Substitutions in a minibinder against an Erysipelotrichaceae 4'-phosphopantetheinyl transferase superfamily protein

The target was a 4'-phosphopantetheinyl transferase superfamily protein from Erysipelotrichaceae.

Target sequence: MRDFAIRWFGHGPEASYAALAPCFQQRVNRYTHPQARQQSIEAYTLLQTLLTRHAIPLQPLRLLPSGKWTMGPWFVSLTHCATGAAALISTRNDSIDMEPVRPLSWKRVEKTLSAAERHALANSSRPEAAFMTFWTRKEAYIKQKSEAGDVSYRAIDTLAWAGRATSWESHGTIVTVLEEIETCDA

Starting binder sequence: MLKEILKLYEEYKDDEDFARRFSRLLKKVKKIKDDDDLDDDEIKKKLDDAFEIFLFAWELKIENR

Here is the predicted structure of the unmutated complex.
Amino acid sequence: MRDFAIRWFGHGPEASYAALAPCFQQRVNRYTHPQARQQSIEAYTLLQTLLTRHAIPLQPLRLLPSGKWTMGPWFVSLTHCATGAAALISTRNDSIDMEPVRPLSWKRVEKTLSAAERHALANSSRPEAAFMTFWTRKEAYIKQKSEAGDVSYRAIDTLAWAGRATSWESHGTIVTVLEEIETCDA
Amino acid sequence: MLKEILKLYEEYKDDEDFARRFSRLLKKVKKIKDDDDLDDDEIKKKLDDAFEIFLFAWELKIENR
């Protein structure tokens, strides 16, 4: 089983801190920046929606060495940016990431890309969206791997497993959902 | 670049995403410094690249905040 939920900001009322379960309130309480705090409230609210939707009881969040959360037998992935927030729950180590498409310094971004990705970028009619597709896929991949913290972004060739990723653009934002990548096929 | 990263740490150390990224950076720094196959110049270049990429990734997250 895998499901995810997305909230785009600027539409309807903000999610309420008071509606969060106490364990999620404790997580949110750590934030000092109001916008980041509200984005975190939104992400945890989406997680609560997924738990209710699937009749999954709230359990302690546990942190894997990769920095990814589990809740009992379920893997949890949260992300937020200026335009929205998302949550994913799955029985596999799937992940979600999102980032707005924006102008970027090409000299900086090229150093984060594999040779195949740099070639694909050079041939793209929409290079900023193409880059953010590669970037969100790398970020989603890193969330899955317990020792990926020392992996170079350039060494992550997202084209090698593009069939495991679903990426789309909405509200000026690239959203990526990544199926668990098996180490032997990377 | 290290001074800027330390300033960001004081500002964002309680942010869950920053904390994860900073922890990954520290592991990468240790791996680079402990690599017996690298000379001092190679270590410096790899550390500078790691710091620059960390700053880039965080800039993407806080842009428009």
């Amino acid at each position: 089983m895998r499901d995810f939920a997305i909230r785009w900001f600027g539409h309807g009322p903000e999610a309420s801190y008071a509606a969060l379960a106490p364990c999620f309130q404790q997580r949110v309480n750590r934030y000092t920046h109001p916008q980041a705090r509200q984005q975190s409230i939104e992400a945890y609210t989406l997680l609560q929606t997924l738990l209710t939707r699937h009749a999954i009881p709230l359990q302690p969040l546990r942190l894997l060495p990769s920095g990814k959360w589990t809740m009992g037998p379920w893997f949890v992935s949260l992300t937020h940016c200026a335009t929205g927030a998302a949550a994913l729950i799955s029985t596999r180590n799937d992940s979600i990431d999102m980032e707005p498409v924006r102008p970027l310094s090409w000299k900086r971004v090229e150093k984060t890309l594999s040779a195949a990705e740099r070639h694909a970028l050079a041939n793209s009619s929409r290079p900023e969206a193409a880059f953010m597709t590669f970037w969100t896929r790398k970020e989603a991949y890193i969330k899955q791997k317990s020792e990926a913290g020392d992996v170079s972004y350039r060494a992550i060739d997202t084209l090698a497993w593009a069939g495991r990723a679903t990426s789309w653009e909405s509200h000026g934002t690239i959203v990526t959902v990544l199926e668990e990548i098996e180490t032997c096929d990377a | 670049m290290l001074k800027e990263i330390l300033k960001l740490y004081e500002e964002y150390k309680d942010d869950e995403d920053f904390a994860r990224r900073f922890s990954r950076l520290l592991k990468k720094v240790k791996k680079i410094k402990d690599d017996d196959d690298l000379d001092d110049d190679e270590i410096k270049k790899k550390l500078d690249d790691a710091f620059e990429i960390f700053l880039f990734a965080w800039e993407l997250k806080i842009e428009n905040r």

Everything said here about structures and binding comes from computational prediction, not measurement.

Let's begin with R24Q/A57F, which was predicted to hurt binding badly. Arg24, in the binder's second helix, had rested against the target's Ile142 and Gly149, whereas the shorter glutamine only grazed that region. In the binder's third helix, Phe57 kept alanine's contact with target Trp135 and also reached Glu139. Lost reach at 24 or an aromatic ring crowding a carboxylate could have been responsible. The starting binder remained the template.

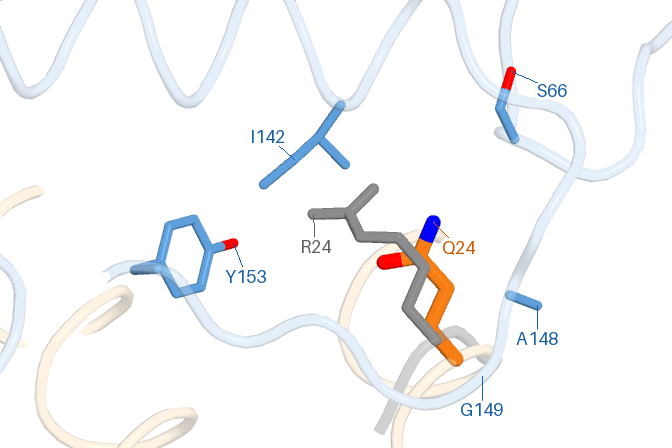
R24Q near target Ser66, Ile142, Ala148, Gly149 and Tyr153, with the old side chain gray, the new one orange and target residues blue. Throughout, dashed lines are the polar contacts of just the one model drawn; the text follows the consensus of the predictions, so the two can differ.

K28L/R65Y was expected to improve binding. Leu28, in the second helix, lay against target Asp150 as the lysine had. At the binder's C-terminus, Tyr65 traded arginine's hydrogen bond to target Gln39 for contact with His33 and Ala36, a plausible seat for a ring. Binder Arg21 also gained a hydrogen bond to target Tyr153, and binder Glu16 a backbone one to target Arg30. Both substitutions entered the template.

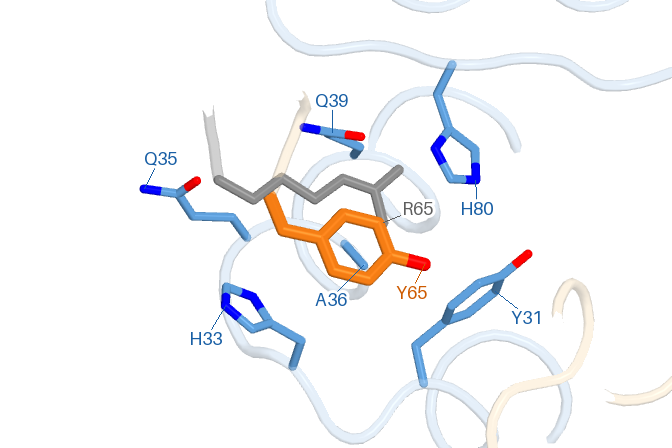
R65Y with target Tyr31, His33, Gln35, Ala36, Gln39 and His80.

With F56Q/E63K, predicted binding deteriorated sharply. Phe56, in the third helix, had sat among the target's Leu104, Arg108, Val109, Thr112, Phe131 and Trp135, and glutamine reached only Arg108. Further along, Lys63 replaced a salt bridge to target Arg102 with a meeting of like charges. Both vacating a largely hydrophobic patch and reversing the charge were probably costly, and neither substitution was kept.

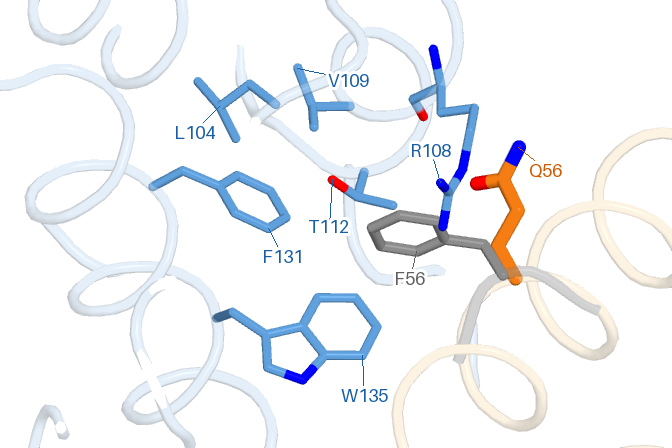
F56Q with target Leu104, Arg108, Val109, Thr112, Phe131 and Trp135.

The model estimated that K31D/L60G diminished binding. Lys31, in the second helix, had leaned on target Asp150, which the like-charged aspartate hardly met. Gly60 gave up leucine's contacts with target Arg102 and Trp135, along with a backbone hydrogen bond to Arg102, and the binder shifted on the target. Glycine may also have loosened the third helix. The template stayed as it was.

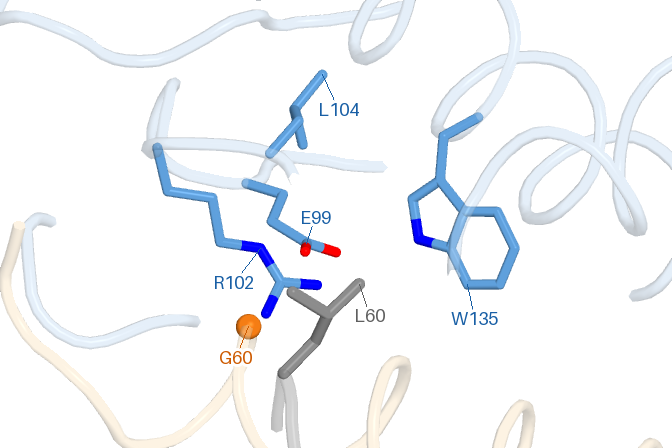
L60G with target Glu99, Arg102, Leu104 and Trp135.

Next came E16D/R24H, predicted to hurt binding. In the loop after the binder's first helix, Asp16 preserved the salt bridge to target Arg27 but lost glutamate's contacts with Arg30 and Tyr31, including the backbone hydrogen bond, perhaps because it was too short to serve them all. His24 exchanged arginine's contacts with target Ile142 and Tyr153 for hydrogen bonds to the backbone of Gly149 and Val151. The pair was dropped.

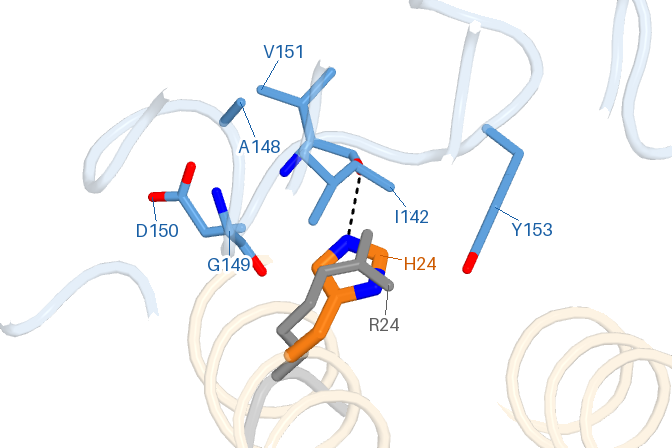
R24H with target Ile142, Ala148, Gly149, Asp150, Val151 and Tyr153.

I53V/Y65R was expected to leave binding about as it was. Val53, in the third helix, touched the same target residues as isoleucine (Lys111, Thr112 and Tyr153), so the extra carbon looked dispensable. Arg65 kept target Ala36 but lost His33, suggesting that the tyrosine ring was not essential. The template retained Ile53 and Tyr65.

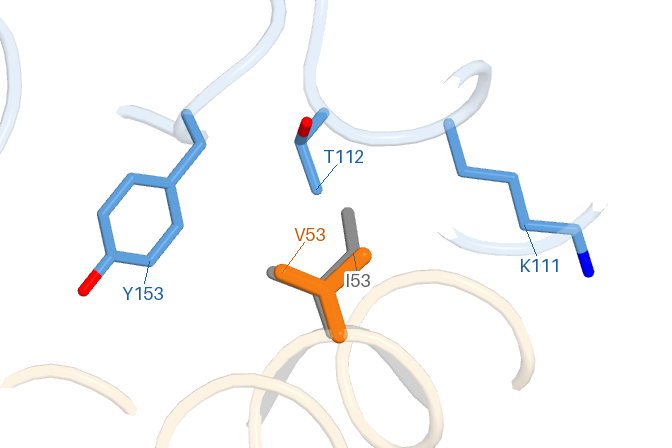
I53V with target Lys111, Thr112 and Tyr153.

Modelled binding fell steeply after L28E/N64Q. Glu28 lost leucine's contact with target Asp150, as might be expected of one acid beside another. Asn64, at the end of the third helix, had nestled against target Cys81 and Ala82 and hydrogen-bonded to Gln39, Glu99 and the Ala82 backbone. The longer glutamine merely brushed target Gln35, and the whole binder moved. Neither change was retained.

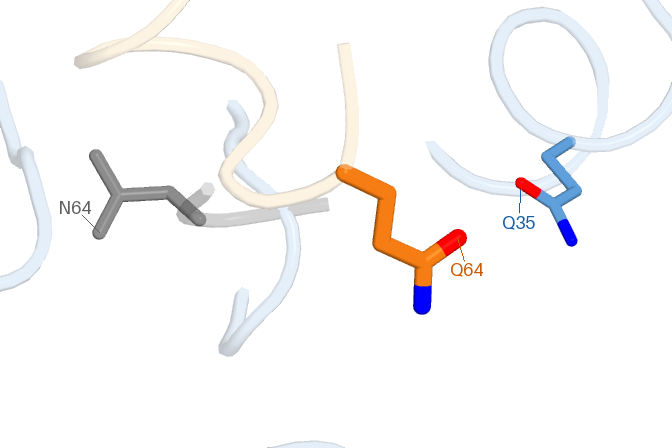
N64Q near target Gln35, with the old binder laid onto the new pose.

By the model's estimate, D15S/R24V weakened binding. Ser15, in the binder's loop, largely lost aspartate's contact with target Tyr31. Val24 scarcely reached target Ile142 and could not supply arginine's hydrogen bond to Tyr153. New contacts elsewhere, including binder Ala57 against Tyr153, apparently did not make up for the shorter side chains, and the template stood.

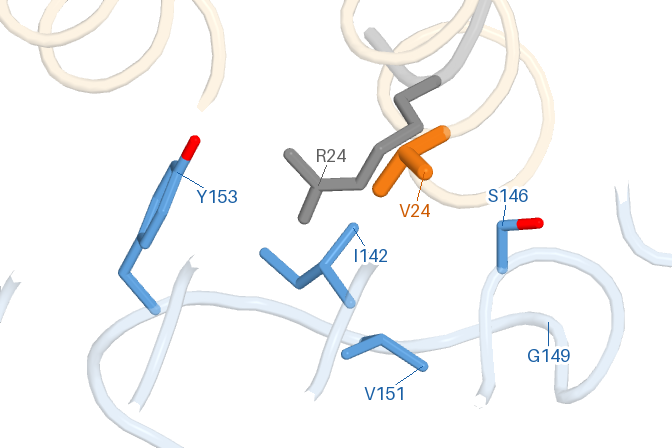
R24V with target Ile142, Ser146, Gly149, Val151 and Tyr153.

Consider D14W/Y65T, which was predicted to hurt binding. Loop residue 14 only skimmed target Arg30 and Thr32 as either aspartate or tryptophan, so the added bulk found no partner. Thr65 had no lasting contact, and neighboring Asn64 lost its hold on target Cys81 and the Ala82 backbone. Arginine at 65 had disturbed Asn64 similarly without a net cost, so that alone did not explain the result. The design was set aside.

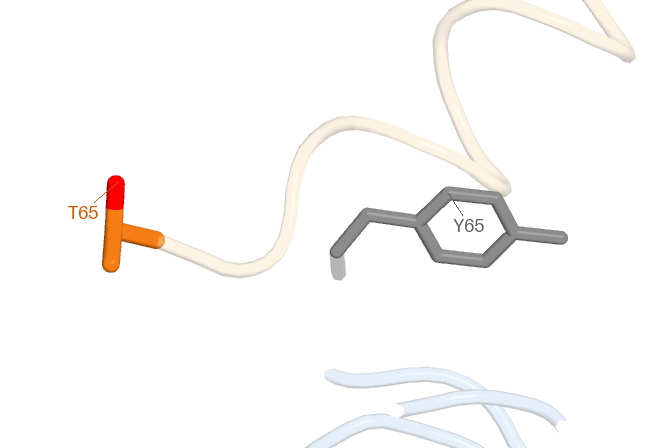
Y65T, with the old binder laid onto the new pose and no target residue close enough to be drawn.

D49S/N64Y was expected to weaken binding. Ser49, in the third helix, forfeited aspartate's salt bridge to target Lys111. Tyr64 still touched target Ala82 but made none of asparagine's hydrogen bonds. Taken with the glutamine result, this suggested that the site suited a short amide, although both designs carried another change. The template was unchanged.

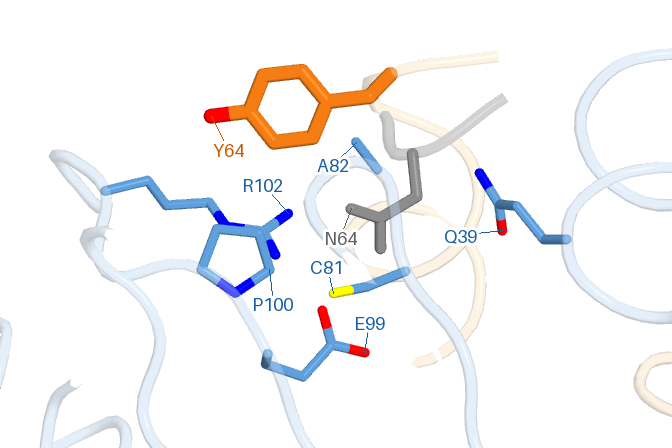
N64Y with target Gln39, Cys81, Ala82, Glu99, Pro100 and Arg102.

Predicted binding improved after E52D/I53V. Asp52, in the third helix, kept glutamate's salt bridge to target Lys111 and added both a salt bridge and a backbone hydrogen bond to Arg108. Val53 again matched isoleucine's contacts. The shorter acid may have sat better between the basic residues, though it was never tested alone. This design became the template.

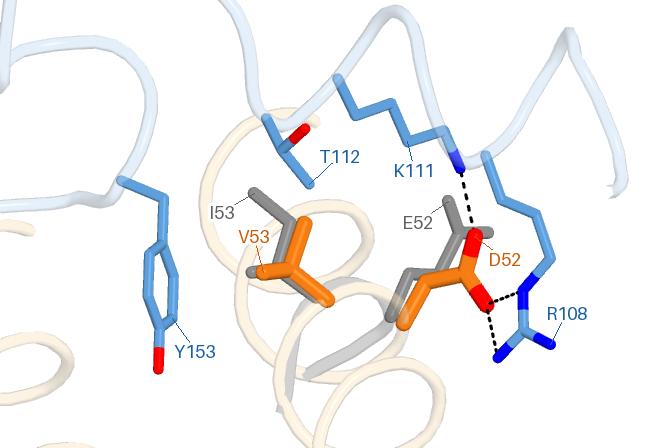
E52D/I53V with target Arg108, Lys111, Thr112 and Tyr153.

The model estimated that D14K/R20P boosted binding. Lys14, like the aspartate, barely met target Arg30, and Pro20, early in the second helix, gave up arginine's contact with target Gly67. Direct contacts therefore did not explain the gain. Between these positions, however, binder Asp15 moved from target Tyr31 to a hydrogen bond with Thr32, and binder Asp17 gained one to Tyr31, so the loop may have settled into a better shape. Both substitutions were carried forward.

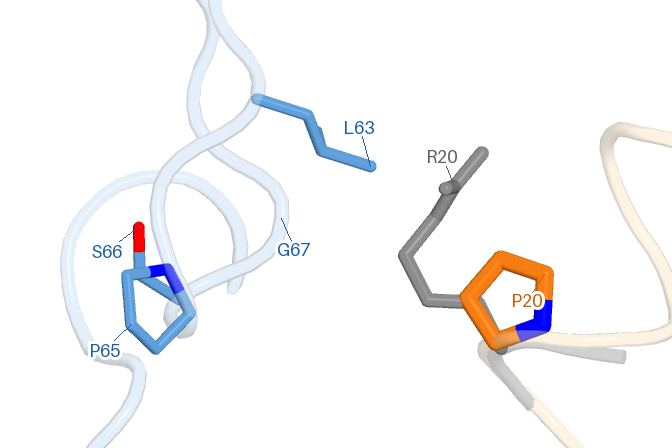
R20P with target Leu63, Pro65, Ser66 and Gly67.

Now take Y12G/R24Y, predicted to hurt binding severely. Tyr12, in the first helix, had lain against target Thr32 and His33 and hydrogen-bonded to the latter. Glycine did neither, and binder Asp15 also let go of Thr32. Tyr24 actually touched more of the target than arginine had, adding contacts and hydrogen bonds at Ser146 and Val151. Those gains may have been outweighed by the loss at 12, and the template was kept.

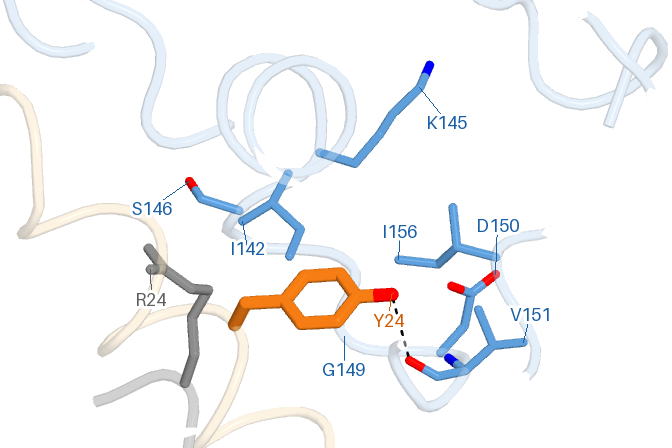
R24Y with target Ile142, Lys145, Ser146, Gly149, Asp150, Val151 and Ile156.

D17F/I62S was expected to weaken binding greatly. At the start of the second helix, Phe17 could not reproduce aspartate's hydrogen bond to target Tyr31 and hardly touched it. Ile62, in the third helix, had only grazed target His33, but serine there may have unsettled the helix end, since binder Asn64 lost contacts with target Gln39 and Cys81. Binder Arg21 also lost its hydrogen bond to target Tyr153. The pair was not adopted.

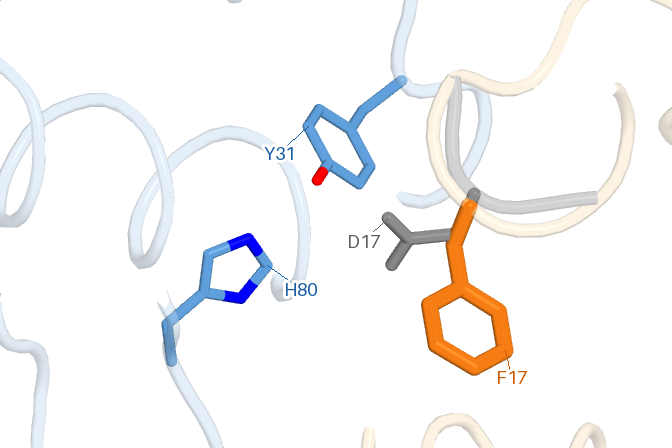
D17F with target Tyr31 and His80.

Computed binding deteriorated after F56I/E59L. Ile56 kept target Arg108 and Thr112 but fell short of Val109, Phe131 and Trp135, suggesting that this patch needed the ring's size as well as its hydrophobicity. A turn further along the helix, Leu59 could not replace glutamate's salt bridge to target Arg108. New salt bridges elsewhere did not rescue the design, and the template held.

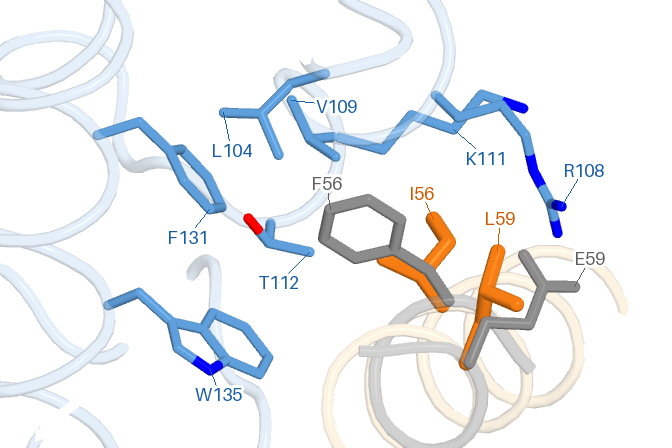
F56I/E59L with target Leu104, Arg108, Val109, Lys111, Thr112, Phe131 and Trp135.

The model estimated that D15G/E59A diminished binding by a wide margin. Gly15 lost aspartate's hydrogen bonds to target Thr32, while binder Tyr12 came away from Thr32 and binder Glu16 from target Arg30, as if the loop had slackened. Ala59 lost the salt bridge to target Arg108 and touched nothing consistently. Neither substitution was kept.

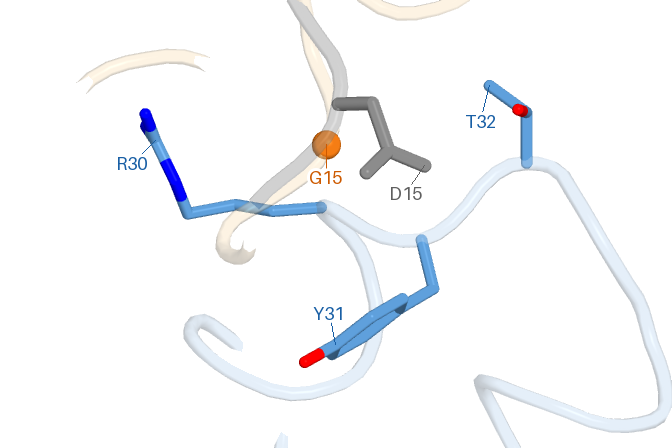
D15G with target Arg30, Tyr31 and Thr32.

The best design overall carried D14K/R20P/K28L/E52D/I53V/R65Y. It was predicted to bind far better than the starting binder, and its interface was modelled with confidence.

Final binder sequence: MLKEILKLYEEYKKDEDFAPRFSRLLKLVKKIKDDDDLDDDEIKKKLDDAFDVFLFAWELKIENY

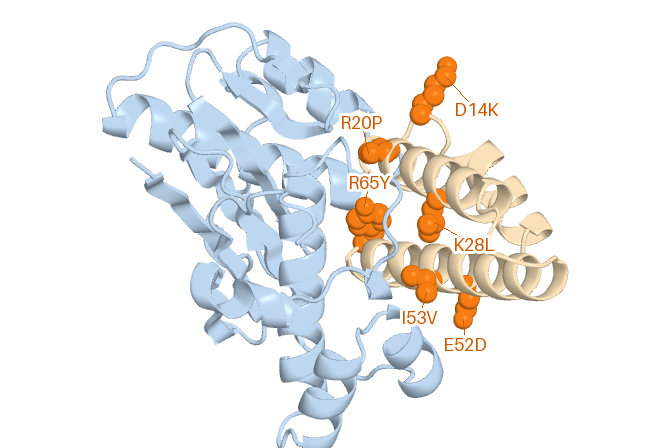
The whole final complex, with the target pale blue, the binder pale orange and side chains that differ from the start as orange spheres.

Because substitutions always came in pairs, the preferences at individual positions remain inferences. Along the binder's third helix, the predictions favored an aromatic ring at 56 and leucine at 60 against the hydrophobic patch around target Trp135, with valine sufficient at 53. They favored acids facing the target's basic residues: Asp49 for Lys111, Asp52 for Lys111 and Arg108, Glu59 for Arg108 and Glu63 for Arg102. The short amide of Asn64 suited the site around target Ala82 and Glu99, while 65 accommodated tyrosine or arginine.

Toward the binder's N-terminus, the predictions favored Tyr12, Asp15, Glu16 and Asp17 hydrogen-bonding to the target stretch from Arg30 to His33, accompanied by Lys14 and Pro20. In the second helix, Arg21 paired with target Glu139 and Tyr153, no design replacing Arg24 matched its template, and Leu28 and Lys31 suited the surface at target Asp150. The predictions argued against acids facing that aspartate, lysine facing target Arg102, removing the third helix's negative charges, shrinking Phe56, enlarging Asn64, and putting glycine in place of side chains that held the target.